The target is a plasmid stabilization system protein from an unclassified Candidatus Omnitrophota organism, possibly a single domain of it. Its site is mostly helical, with a short connecting loop and a few strand residues, and mixes charged side chains with hydrophobic ones.

Target sequence: MNILFTKAFDAEFEALSRPLQEKSRKTLDTFLRCYESRRFPKGLRIHKCGPFLSLSVTMQYRIFVLPVEGGLSFVFIGSHNDADRYLKK

Starting antibody Fv: VH: QVQLLQSGAELVRPGASVTLSCKASGYTLTKHAIHWVKQTPVRGLDWIGAFDAEDGVAASNQKVKGRAILTADKSSSTAYMELRSLTSEDSAVYYCTRYGKGIGMDVWGTGTTVTVSS VL: DVLMTQTPLSLPVSLGGQASISCRSSQSLRIFSTTPYFEWYLQKPGQSPKLLIYKASNRASGVPDRFSGSGSGTDFTLKISRVETEDLGVYYCFQYIHGHDTFGGGTKLEIK

The predicted pose of the binder on its target:
């Protein structure tokens, strides 16, 4: 399975504080580890959001994942408000 | 102009807890995470953890997981580290430092010496 | 855990000479980004550490251009041209890999 991170995702991730980067990494690691089985732990909130899967990092921060042929593309990380703007494009 | 002012030296007994403070001035505490670094003569610098006061999120070294509690008080512009269940291995100088986003630990406190003795 | 091996432990140099300090990590320092999370710090005697280099090669504000950082992957180098007395102290490398933030053991730069 191919895992891709867009340049926009990388730039947004780099702008996060180190604690938020670490929590985002843990969220990503949990998601990727559990994705093949589709058995997600209770604390990992996932929901469909248009063409994306939305992962909650905190109450305020989201990751958008785009399922693609042969893999997953990580396309967005940011605040709830930035996520709303992202979806309106 | 940007400064981190740390609390004074602490002498504590094994098994006790200690809380270290780090007051930020010259910038808004929520703009940058506060990091904590331990220094001993034998091991040098050792990263302990960080706290993001804007979002209330902490990260810590696996070696101190559960013993180090990182918090902040926005109204006093002060970050805190509580270390629990102290042993002699915790005797060290502890620095707080500000992590400039996209840069690194660009402002350091002067350090707090903690001595753990029976 | 990521192990940071810093060499040499002690580096005697002549004033005006050159110094080279090496840091090697046990794991790659890039996971999600092309940017290495790798930094160099200097601690002068009796002072707090200070940032010299971030993202492996960028000098922090106020750091003279005789300091240069390079490297990628697991191998990183700090070079100091025209060493001055103000450069003496202990140099630490630091890497940030999610959950594995680690300092190297330090290199003491001293005059021959």
């Amino acid at each position: 399975m191919n895992i891709l991170f867009t340049k926009a995702f990388d730039a947004e991730f780099e702008a996060l504080s180190r604690p938020l980067q670490e929590k985002s990494r843990k969220t990503l690691d949990t998601f990727l580890r559990c994705y093949e089985s589709r058995r997600f732990p209770k604390g990992l909130r996932i929901h469909k959001c248009g063409p994306f899967l939305s992962l909650s990092v905190t109450m305020q921060y989201r990751i958008f994942v785009l399922p693609v042929e042969g893999g997953l593309s990580f396309v967005f990380i940011g605040s709830h408000n930035d996520a709303d703007r992202y979806l309106k494009k | 102009q940007v400064q981190l002012l740390q609390s004074g030296a602490e002498l504590v007994r094994p098994g006790a807890s200690v809380t270290l403070s780090c007051k930020a001035s010259g910038y808004t505490l929520t703009k940058h995470a506060i990091h904590w670094v331990k220094q001993t003569p034998v091991r040098g610098l050792d990263w302990i953890g960080a706290f993001d006061a804007e979002d209330g999120v902490a990260a810590s070294n696996q070696k101190v997981k559960g013993r180090a509690i990182l918090t902040a008080d926005k109204s006093s512009s002060t970050a805190y580290m509580e270390l629990r269940s102290l042993t002699s291995e915790d005797s060290a100088v502890y620095y707080c430092t500000r992590y400039g986003k996209g840069i690194g630990m660009d402002v350091w406190g002067t350090g707090t010496t903690v001595t753990v003795s029976s | 855990d990521v192990l940071m091996t810093q060499t040499p432990l002690s580096l005697p140099v002549s004033l005006g000479g050159q110094a080279s300090i090496s840091c090697r990590s046990s794991q790659s320092l890039r996971i999600f980004s092309t940017t290495p999370y790798f930094e160099w710090y200097l601690q002068k005697p009796g002072q707090s550490p200070k940032l010299l280099i971030y993202k492996a090669s960028n000098r922090a504000s106020g750091v003279p251009d005789r300091f240069s950082g390079s490297g990628s992957g697991t191998d990183f180098t700090l070079k100091i041209s025209r060493v001055e007395t103000e450069d003496l102290g202990v140099y630490y490398c630091f890497q940030y890999i999610h959950g594995h933030d680690t300092f190297g053991g330090g290199t003491k730069l001293e005059i021959k």

All structures here are models, and every binding outcome is predicted from them rather than measured. Numbering runs sequentially along each chain. Binder residues are marked heavy or light, and all others are the target's.

Round 1 tries heavy D52M + light K55R and gives a far poorer predicted binder than the starting design, the first reference. Heavy Asp52 had hydrogen-bonded to target Ser17, and light Lys55 had formed a salt bridge with Glu14. The variant cannot be placed reliably, and neither swap can be blamed alone.

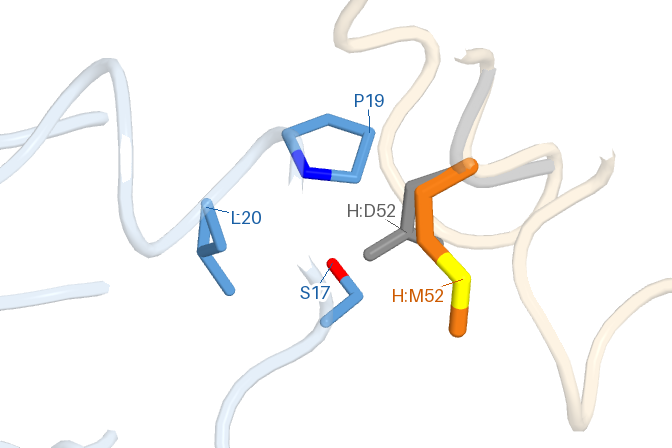
Heavy D52M overlaid on the reference pose near target Ser17, Pro19 and Leu20, with the old side chain gray, the new orange and target residues blue. Only one of the repeated predictions is pictured each time, with dashes for its possible hydrogen bonds; only those that persist from model to model count as bonds in the text.

In round 2, light D101N makes a much poorer predicted binder. Asparagine keeps the shape of aspartate but lacks the charge that paired with target Arg18. Losing that salt bridge is the likely cost, though there is no dependable pose to confirm it.

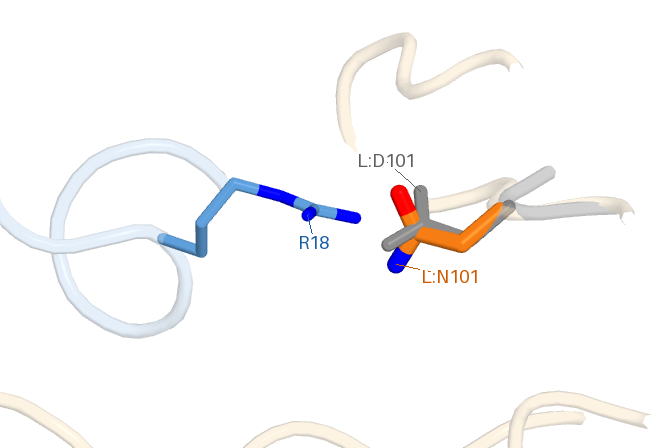
Light D101N overlaid on the reference pose beside target Arg18.

Round 3, heavy Y99W + light Y96G, also yields a far poorer predicted binder. Both tyrosines lay against target Arg18, and the light one hydrogen-bonded to Gln21. Enlarging one ring and deleting the other may spoil that fit, but the new contacts are uncertain.

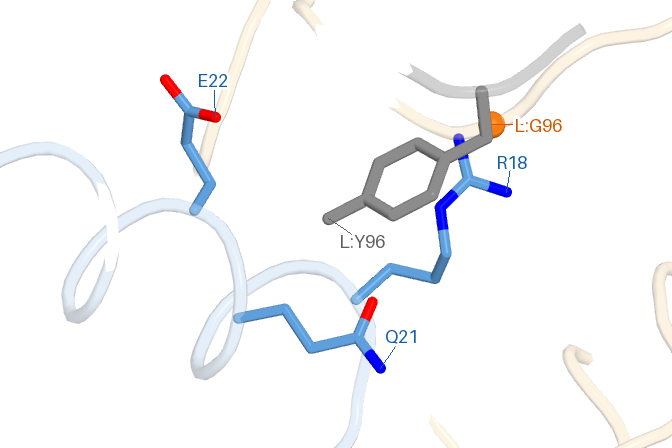
Light Y96G overlaid on the reference pose near target Arg18, Gln21 and Glu22.

Heavy G102R, in round 4, gives a better predicted binder and becomes the reference. Glycine made no lasting contact, whereas arginine reaches target Ala15, and the added surface probably helps. Light Asp101 also settles against Arg18, while heavy Tyr99 eases away from it and light His98 loses its backbone hydrogen bond to Arg25.

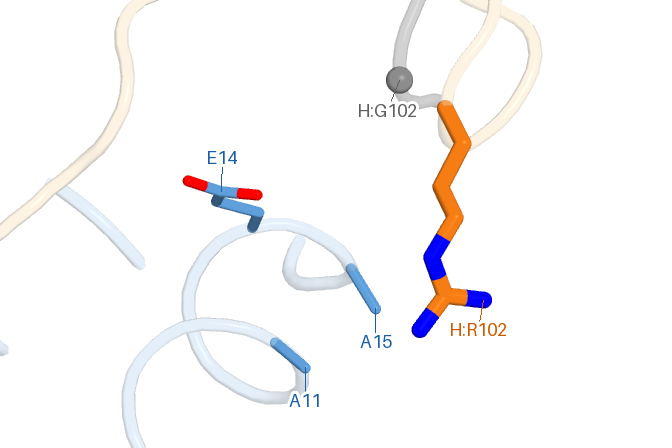
Heavy G102R with target Ala11, Glu14 and Ala15.

With light F32G in round 5, the design is a poorer predicted binder. The ring had covered target Phe5, Phe13, Arg25 and Leu28, a largely hydrophobic patch that glycine cannot fill. New contacts from heavy Asp55 to Thr58 and heavy Tyr99 to Arg18 apparently do not compensate.

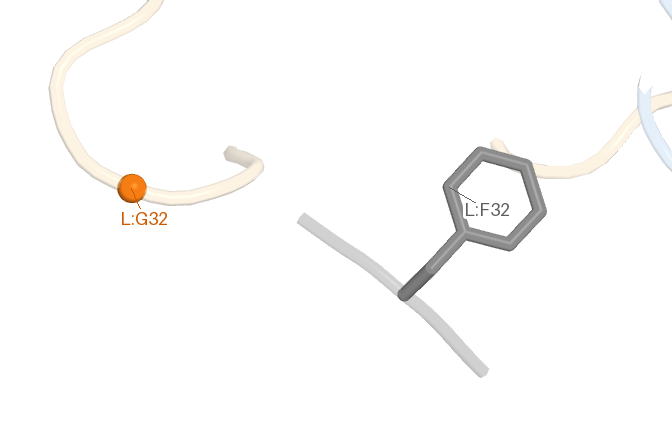
Light F32G, with the earlier binder overlaid on the new pose.

Round 6 combines heavy A59P + light S33R, producing a far poorer predicted binder. Heavy Ala59 sat against target Pro19 and Glu22, while light Ser33 only grazed Asp10. Proline could strain the backbone or arginine could crowd the interface, but without a trustworthy pose the cause stays open.

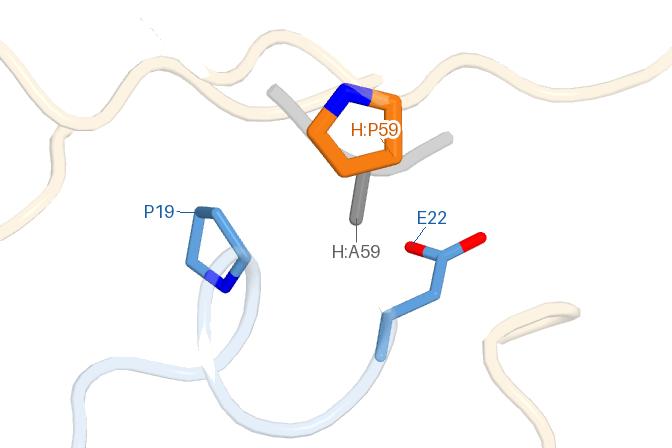
Heavy A59P with target Pro19 and Glu22.

Round 7, heavy D55A + heavy Y99E, delivers a better predicted binder, and both swaps carry forward. Heavy position 55 trades target Tyr61 for Leu20, a natural partner for alanine. Where tyrosine only brushed Arg18, heavy Glu99 rests against Ser17 and Arg18 and hydrogen-bonds to the latter's backbone. Arg18 switches its salt bridge from light Asp101 to light Glu39, heavy Ala33 meets Pro19, and light Phe32 leaves Arg25. More acidic surroundings plausibly suit Arg18, though the swaps cannot be credited separately.

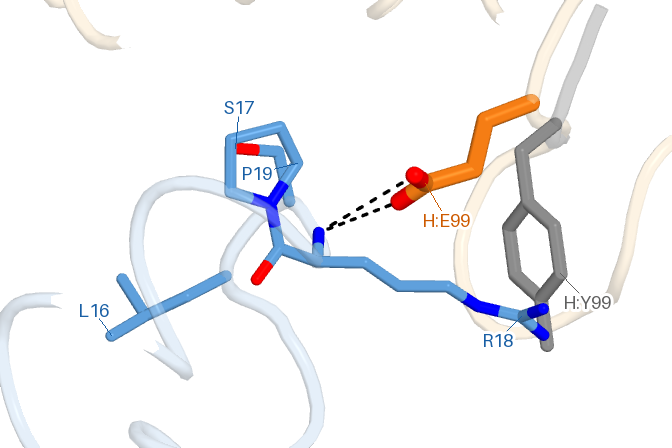
Heavy Y99E with target Leu16, Ser17, Arg18 and Pro19.

Heavy R102I leaves predicted binding about unchanged in round 8, so arginine stays. Isoleucine merely skims target Glu14 and Ala15, where arginine lay against Ala15. This suggests that positive charge is not essential here.

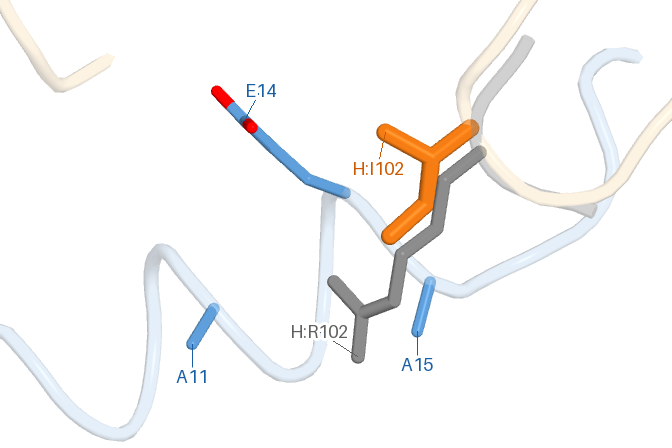
Heavy R102I with target Ala11, Glu14 and Ala15.

In round 9, heavy D52W is a poorer predicted binder. Tryptophan touches target Ser17, Leu20 and Tyr61 but gives up the Ser17 hydrogen bond and the Pro19 contact, and heavy Val57 loses Lys23. Bulk seems a weak substitute for aspartate's compact polar fit.

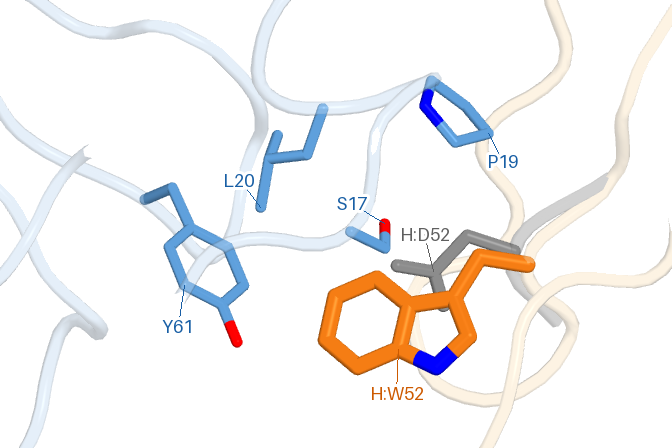
Heavy D52W with target Ser17, Pro19, Leu20 and Tyr61.

Round 10's swap, heavy D52E, likewise gives a poorer predicted binder. The charge and the hydrogen bond to target Ser17 survive, yet the Pro19 contact disappears and heavy Val57 again parts from Lys23. Side-chain length therefore appears to matter, down to one methylene.

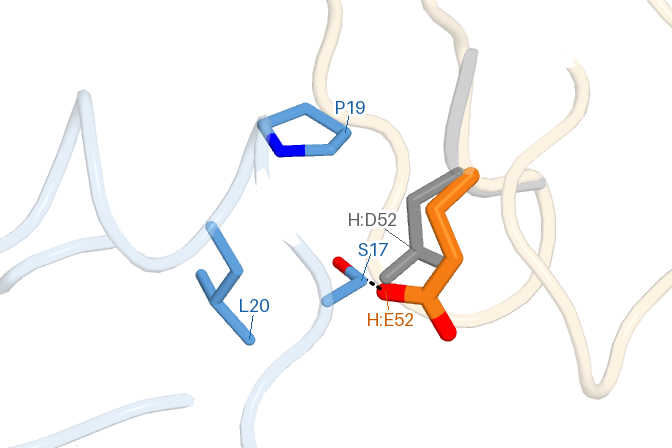
Heavy D52E with target Ser17, Pro19 and Leu20.

Heavy V57D + heavy G104R, in round 11, makes a far poorer predicted binder. Heavy Asp57 gains a salt bridge with target Lys23 but abandons valine's contacts with Pro19 and Leu20. Heavy Arg104 hydrogen-bonds to Gln21 and puts positive charge against Arg18, which glycine had scarcely touched. Arg18 separates from light Glu39 and packs against heavy Trp47 and heavy Ala50 instead of heavy Glu99. Repulsion and lost hydrophobic contact could both contribute.

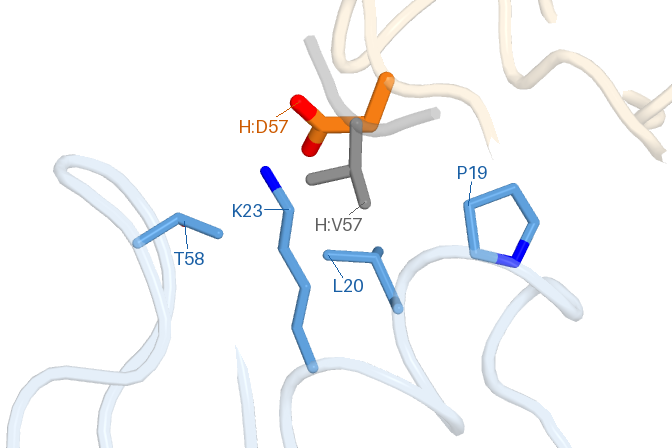
Heavy V57D with target Pro19, Leu20, Lys23 and Thr58.

Round 12 pairs heavy A50T + heavy D52E, and the result is a much poorer predicted binder. Threonine retains alanine's contact with target Pro19, but glutamate keeps only the Ser17 hydrogen bond. Heavy Ala59 loses Pro19 and heavy Val57 loses Lys23. Since heavy D52E alone cost less, threonine probably adds crowding, at least in this combination.

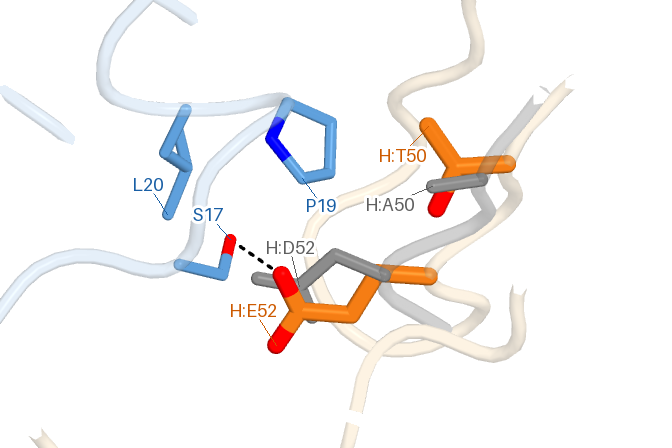
Heavy A50T + heavy D52E with target Ser17, Pro19 and Leu20.

Light T34S, in round 13, is a comparable predicted binder and is not kept. Neither side chain engages the target steadily, and light Phe32 slips off target Phe9 at no evident cost.

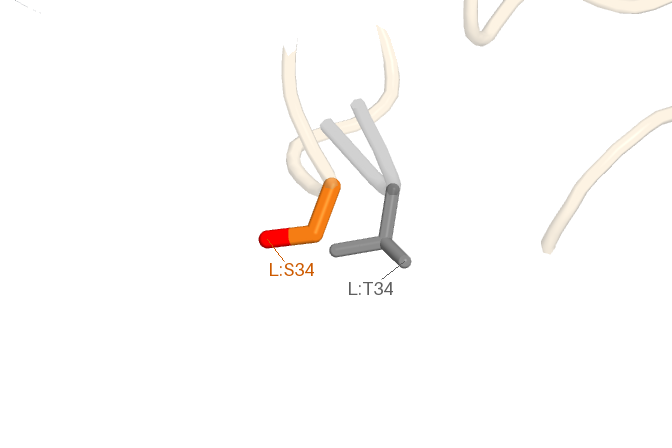
Light T34S, with no target residue near enough to draw.

In round 14, heavy G104S + light F94L makes little difference to predicted binding, and the reference stands. Both positions stay at the fringe of target Arg18. Light His98 gains packing and a hydrogen bond with Arg25, and light Asp101 regains its Arg18 salt bridge, so the contacts do not explain the flat result.

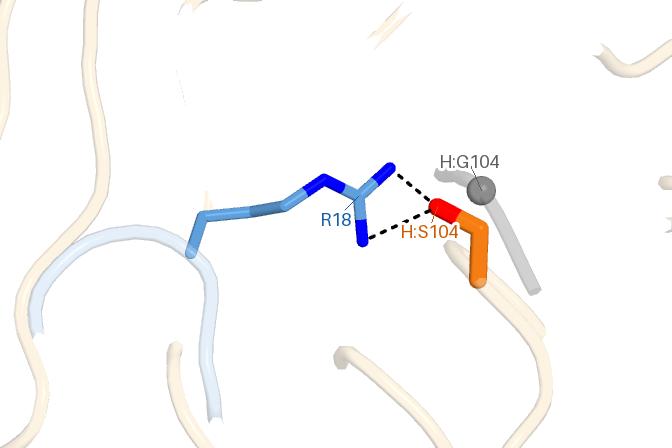
Heavy G104S beside target Arg18.

Round 15 tests light F32L, a roughly equivalent predicted binder that is not adopted. Leucine holds target Phe5 and Phe13 while letting go of Phe9. Read alongside the glycine swap, this suggests that hydrophobic bulk matters more than aromaticity.

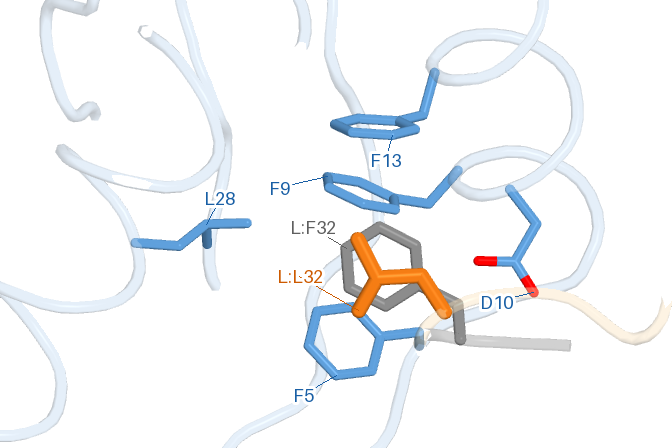
Light F32L with target Phe5, Phe9, Asp10, Phe13 and Leu28.

Light T35S + light Y37V gives a better predicted binder in round 16 and becomes the reference. Light Ser35 forms a backbone hydrogen bond to target Glu14, which threonine hardly reached, while valine gives up tyrosine's contact with Phe13. Light Thr34 now lies against Asp10 and Glu14, and light His98 hydrogen-bonds to Arg25. The smaller side chains may let the loop settle closer, though neither swap is tested alone.

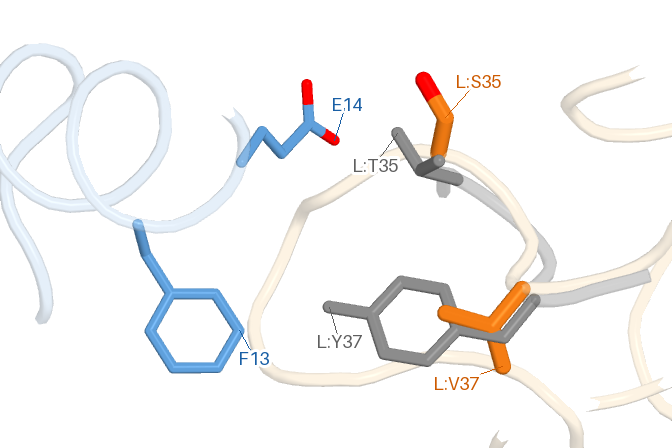
Light T35S + light Y37V with target Phe13 and Glu14.

Round 17 applies light T34S to this reference, and predicted binding stays about level, so threonine remains. Serine drops the contacts with target Asp10 and Glu14, implying that they contribute little.

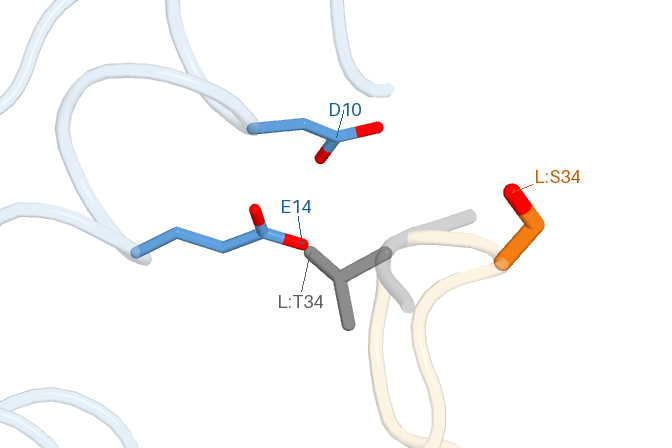
Light T34S with target Asp10 and Glu14.

The best design is that of round 16, carrying heavy D55A + heavy Y99E + heavy G102R + light T35S + light Y37V. It is a far better predicted binder than the start, with a confidently modelled interface.

Final design: VH: QVQLLQSGAELVRPGASVTLSCKASGYTLTKHAIHWVKQTPVRGLDWIGAFDAEAGVAASNQKVKGRAILTADKSSSTAYMELRSLTSEDSAVYYCTREGKRIGMDVWGTGTTVTVSS VL: DVLMTQTPLSLPVSLGGQASISCRSSQSLRIFSTSPVFEWYLQKPGQSPKLLIYKASNRASGVPDRFSGSGSGTDFTLKISRVETEDLGVYYCFQYIHGHDTFGGGTKLEIK

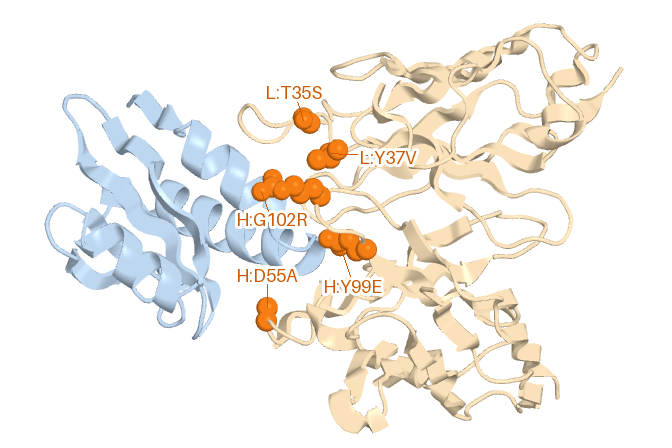
The final complex, with the target pale blue, the binder pale orange and side chains changed from the start as orange spheres.

The predictions favor an acidic setting for target Arg18, supplied by heavy Glu99 and light Glu39, with heavy His35 and light Tyr96 alongside. Light Asp101 is best left charged, although it was tested only while it paired with Arg18. At Ser17 they favor the short hydrogen-bonding heavy Asp52, and over Pro19 and Leu20 small nonpolar residues: alanines at heavy 33, 50, 55 and 59, and heavy Val57. The Phe5 and Phe13 patch calls for a substantial hydrophobe at light 32, either phenylalanine or leucine. Glu14 is met by light Lys55 and the backbone of light Ser35, introduced together with light Val37, while heavy 102 near Ala15 accepts arginine or isoleucine.

The models argue against enlarging heavy 52 or stripping the side chain from light 32. With less certainty, because these came in paired swaps, they also disfavor arginine at heavy 104, aspartate at heavy 57, proline at heavy 59 and glycine at light 96.